Nanobody design against a Lachnospiraceae sigma-70 region 4 protein

The target is an RNA polymerase sigma-70 region 4 domain-containing protein from Lachnospiraceae, possibly just one domain of it. The site is helical, with a hydrophobic patch (L31, C34, Y85, L86, I88, I92) bordered by polar and charged residues such as D35, Q38, E82, E89, K93, K95 and R96.

Target sequence: MEKNYKYYIENSLKSEKGIVKKRLLKWGGALNMCDMRQEEINRIKRTCENTVKIYSQNFMDIEHTTVRNFEKIKNEFEKEIERLYLDIENIIKEKRIMDEYIKELIPIEQEFLYLKYRKGYDFNFVAMKMNVSRSQVFRIKDAAIDNLIEIIKNHENEIF

Starting nanobody: QVQLQESGGGLVQAGGSLRLSCAASGTSYRILTMGWYRQAPGKEREFVATIFLVTTTNYADSVKGRFTISRDNAKNTVYLQMNSLKPEDTAVYYCAVEARPWLGDDEEPTYWGQGTQVTVSS

Numbering runs sequentially along each chain rather than by an antibody scheme. All structures and binding outcomes here are computed predictions, not measurements.

At the start, the binder's CDR2 (F52 to T56) lies around target Y85 and E89, CDR1's R30 pairs with target E82, and CDR3's W102 covers much of the hydrophobic patch. Each variant mutates the incumbent, the best nanobody so far, and is compared with it.

With L53K + L103R, the modelled interface deteriorates sharply, and no reliable pose emerges. Binder L53 had rested against target Y85, I88 and E89, while L103 only grazed target D35. Placing a charge beside the hydrophobic patch is a plausible cause.

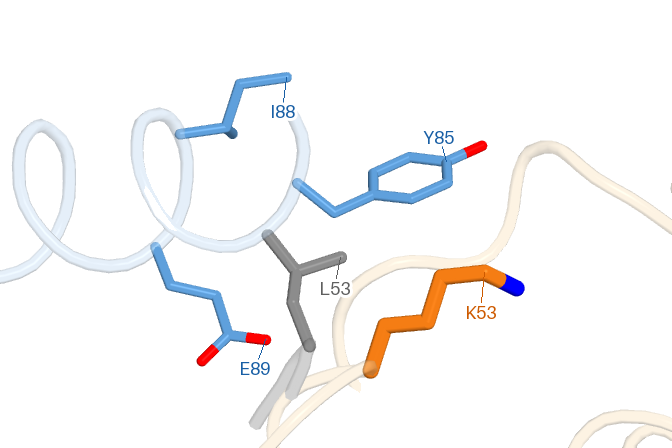
L53K near target Y85, I88 and E89, with the old side chain gray, the new one orange and target residues blue. Only one of the repeated predictions is pictured each time, with dashes for its possible hydrogen bonds; a bond that most other predictions lack is treated as absent in the text.

F52L + R100N + L103I also makes the modelled interface much worse, leaving the placement uncertain. Only F52 had substantial contacts, with target E89 and K93, and leucine may cover their side chains less well than a ring.

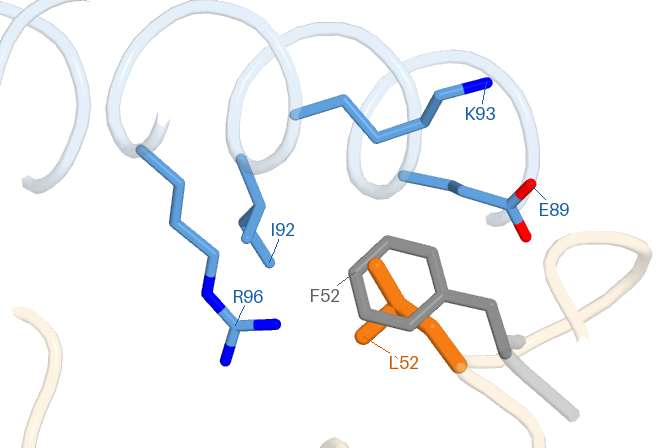
F52L with target E89, I92, K93 and R96.

Under T55R + E98Q + R100N, the modelled interface deteriorates severely and the pose is unresolved. The mutations remove the T55 hydroxyl, which hydrogen-bonded to target E89, and the E98 charge, which paired with target R96. Either loss could matter.

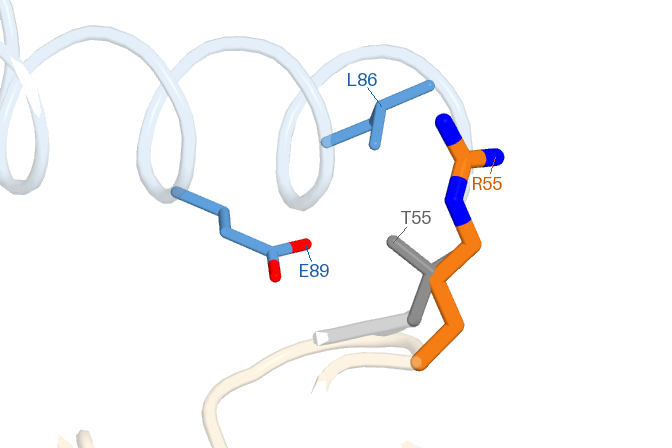
T55R with target L86 and E89.

L32E + L53Y + R100K + D105G yields a worse modelled interface, in a different pose. Binder residue 32 leaves target I92 to form salt bridges with K95 and R118, though near the like-charged D99. Binder Y53 gives up target Y85 and E89 and reaches C34, D35 and I92. These new contacts apparently do not make up for the original arrangement.

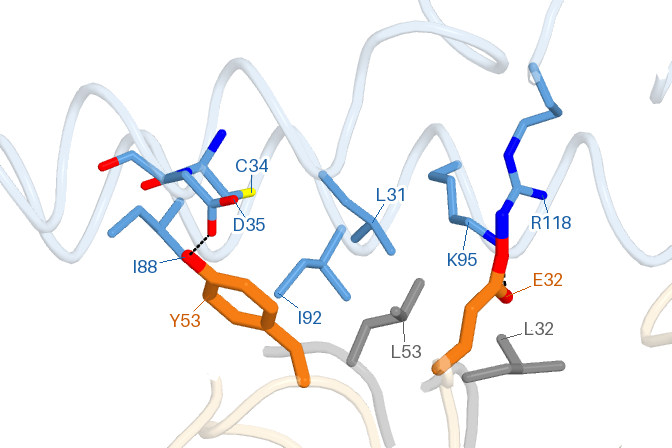
L53Y and L32E, with the old binder laid onto the new pose, near target C34, D35, I92, K95 and R118.

For F52V + P101R + D105A, the deterioration is large, with no dependable pose modelled. P101 and D105 had little contact, so suspicion falls on losing the F52 ring from target E89 and K93, although replacing proline could also loosen CDR3.

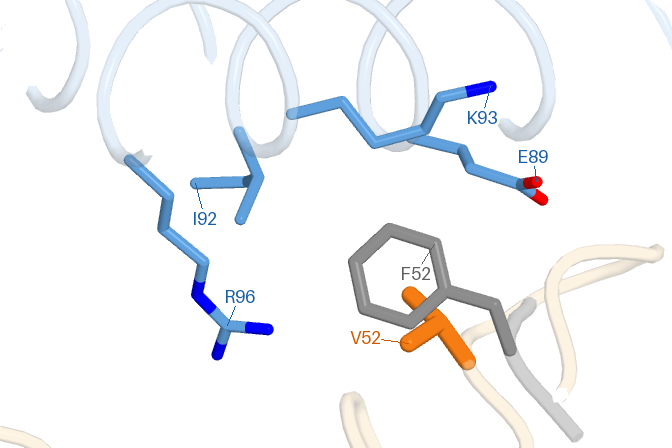
F52V with target E89, I92, K93 and R96.

L53I + V54N damages the modelled interface badly, and the binder cannot be placed with confidence. Both positions had sat against target Y85, with V54 also touching L86. Branching close to the backbone at 53 and a polar amide at 54 may each fit this greasy surface poorly.

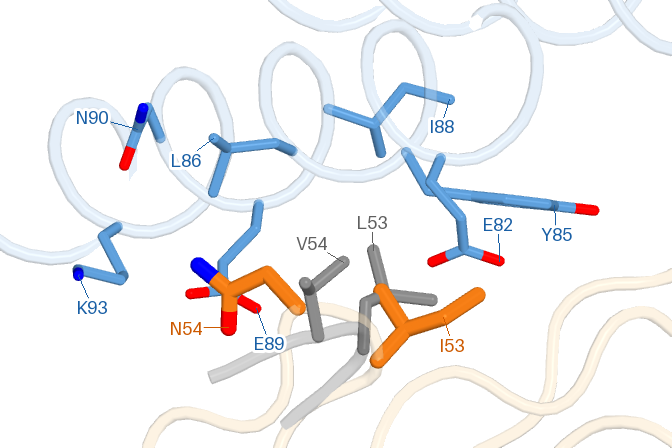
V54N and L53I laid onto the earlier pose, near target Y85, L86, I88 and E89.

With Y29L + W102L + L103G + T110D, the modelled interface improves and the pose shifts. Binder L102 lies against target D35 and Q38, giving up the tryptophan's hydrophobic contacts, and the G103 backbone hydrogen-bonds to D35. L29 only brushes target Q38, and residue 110 stays out of contact. Binder R30 moves from target E82 and Y85 to C34, D35 and Q38. Smaller CDR3 side chains may let the loop settle closer, but no mutation is isolated. This variant becomes the incumbent.

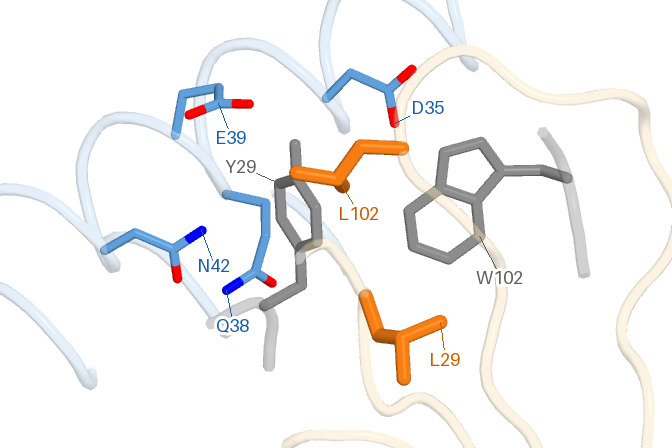
W102L and Y29L, with the old binder laid onto the new pose, near target D35, Q38, E39 and N42.

R30I + P109I improves the modelled interface and is carried forward. Binder I30 keeps target C34 and Q38 while giving up I88 and the salt bridge to D35. Binder R100 gains a hydrogen bond to the target L31 backbone and, in this design, pairs with D35, so an arginine at 30 may have been redundant. Residue 109 has no lasting contact either way.

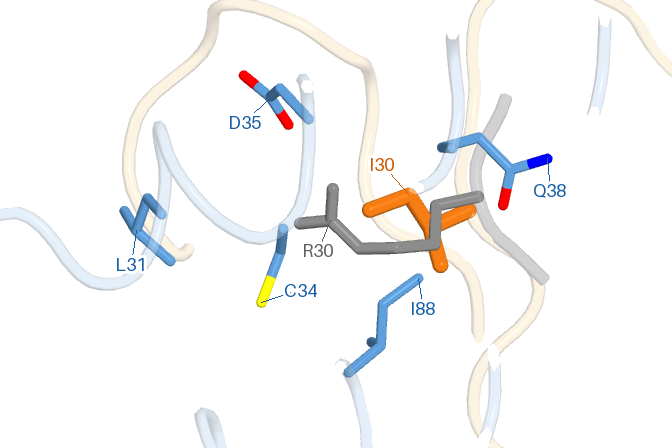
R30I with target L31, C34, D35, Q38 and I88.

L29R + L53V causes a steep deterioration of the modelled interface. Residue 29 still only grazes target Q38, but the shorter V53 no longer reaches target I88, and framework N73 loses its hydrogen bond to target E82. Leucine's reach seems to matter at 53.

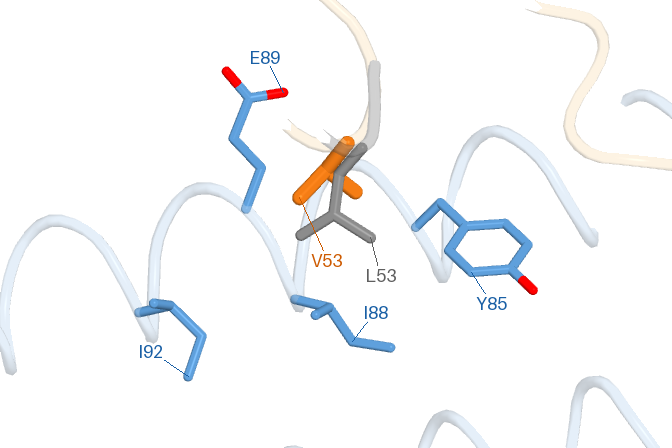
L53V with target Y85, I88, E89 and I92.

After I30L + R100H + L102G + G103Y, the modelled interface is far weaker. Binder H100 hydrogen-bonds to target D35 but lacks arginine's salt bridge and its bond to the L31 backbone. G102 gives up most of leucine's contact, L30 trades target C34 for Y85 and I88, and binder D106 loses target K95. Y103 keeps the backbone bond to D35, so the damage may lie in the other changes.

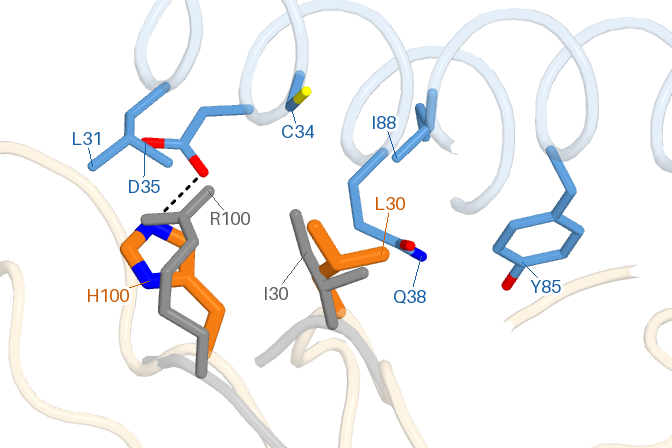
I30L and R100H with target L31, C34, D35, Q38, Y85 and I88.

I30N + F52W + R100Y sends the modelled interface into a steep decline, without a trustworthy pose. It puts a polar group where I30 met target C34, enlarges the ring over target E89, I92 and R96, and removes the charge that paired with target D35.

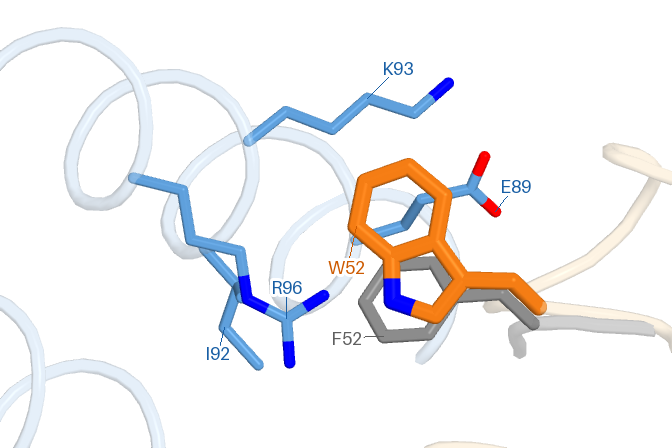
F52W laid onto the earlier pose, near target E89, I92, K93 and R96.

F52W + D105L leaves the modelled interface essentially unchanged, and the incumbent stays. W52 adds contact with target K93, but binder T56 loses hydrogen bonds to E89 and K93, perhaps an even trade. Residue 105 still just skims target L31. Since tryptophan is tolerated here, the previous decline more likely came from I30N or R100Y.

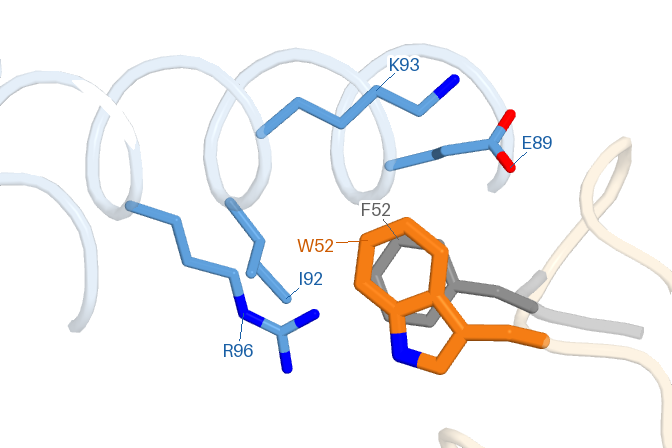
F52W with target E89, I92, K93 and R96.

With L29Y + I30R + L102W + D110T, all returns to starting residues, the modelled interface deteriorates greatly and no pose is assured. Bulky side chains at 30 and 102 may crowd target C34, D35 and Q38 in the shifted pose. Residues that served at the start need not suit a changed background.

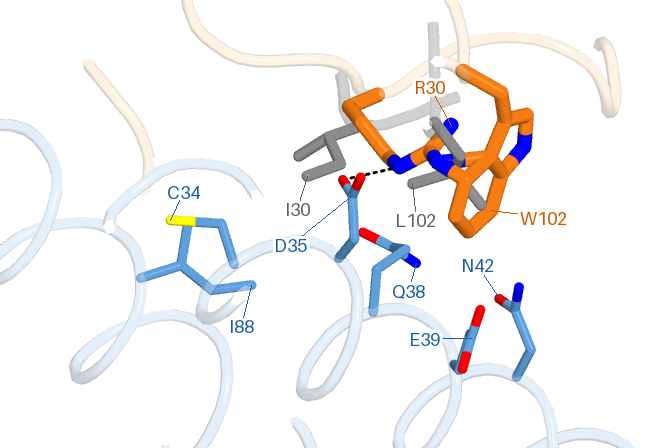
L102W and I30R with target C34, D35, Q38 and I88.

F52W + L102F holds the modelled interface about level and is not kept. W52 again gains target K93 while binder T56 loses hydrogen bonds. F102 retains target D35 and Q38 and adds E39, with no evident net benefit.

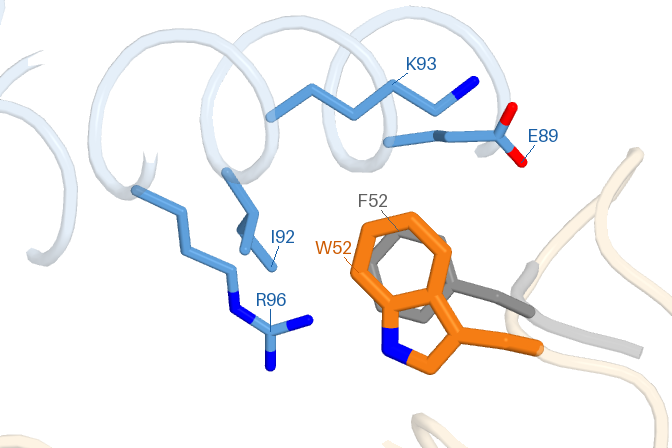
F52W beside target E89, I92, K93 and R96.

S28G + E107Y + D110T improves the modelled interface and becomes the incumbent. None of these positions touches the target consistently, before or after. Elsewhere, binder L32 gains contact with target I92 and D106 loses a salt bridge to target R118. The contacts do not clearly explain the gain.

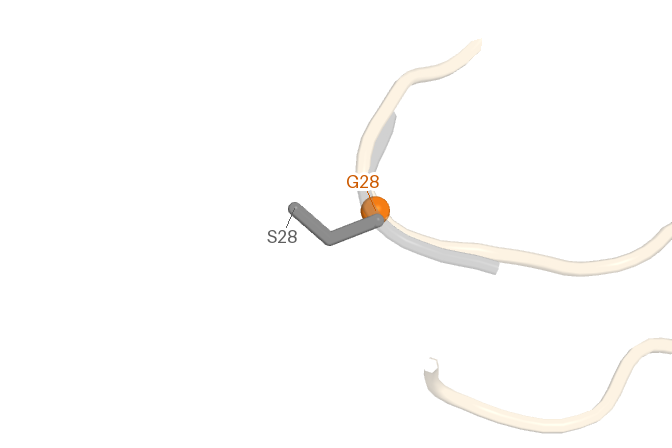
S28G, with no target residue close enough to be drawn.

L32I + T55E + E108R brings a large deterioration, and the model settles on no convincing pose. Binder L32 had touched target I92, T55 had bonded to E89, and E108 had paired with R96. The new E55 and R108 would each face a like charge, making repulsion a likely cause.

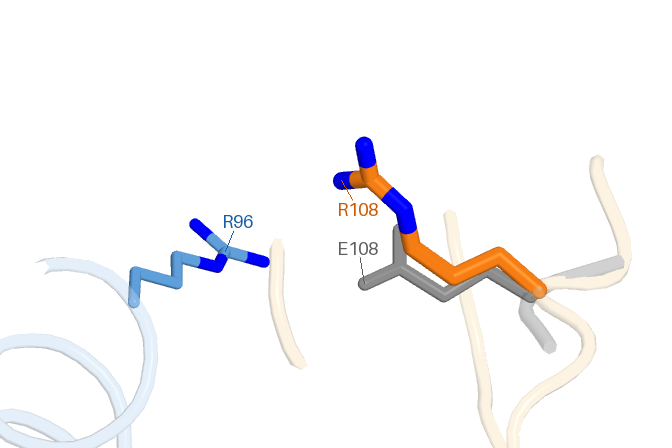
E108R laid onto the earlier pose, near target R96.

The best design overall carries S28G + Y29L + R30I + W102L + L103G + E107Y + P109I. Its modelled interface is confident and far better than the starting one.

Final nanobody: QVQLQESGGGLVQAGGSLRLSCAASGTGLIILTMGWYRQAPGKEREFVATIFLVTTTNYADSVKGRFTISRDNAKNTVYLQMNSLKPEDTAVYYCAVEARPLGGDDYEITYWGQGTQVTVSS

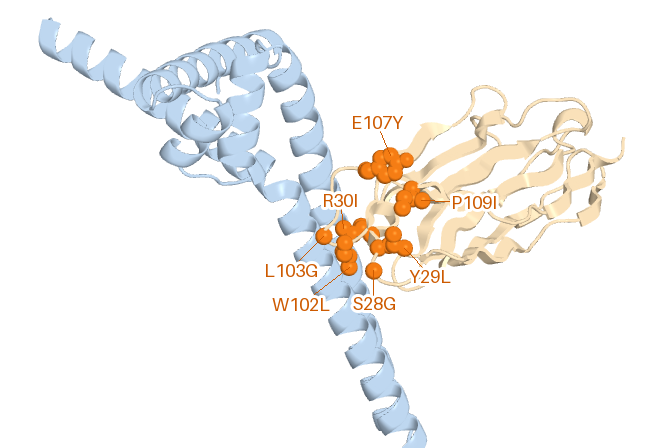
The whole final complex, with the target pale blue, the binder pale orange and side chains that differ from the start as orange spheres.

The predictions favor keeping CDR2 as the anchor: an aromatic residue at 52 over target E89, I92 and R96, leucine at 53 reaching I88, valine at 54 against Y85 and L86, and threonines at 55 and 56 bonding to E89. Around target C34, D35 and Q38, they favor isoleucine at binder position 30, leucine or phenylalanine at 102, arginine at 100 for its salt bridge, and a backbone hydrogen bond from 103. Binder L32 covers target I92, while the acidic D105, D106 and E108 pair with target R118, K95 and R96, though the charge at 105 appears dispensable.

The changes to avoid, judging from variants that all combine mutations, are small aliphatic residues at 52, replacements for L53, loss of R100, and like charges facing target E89 or R96.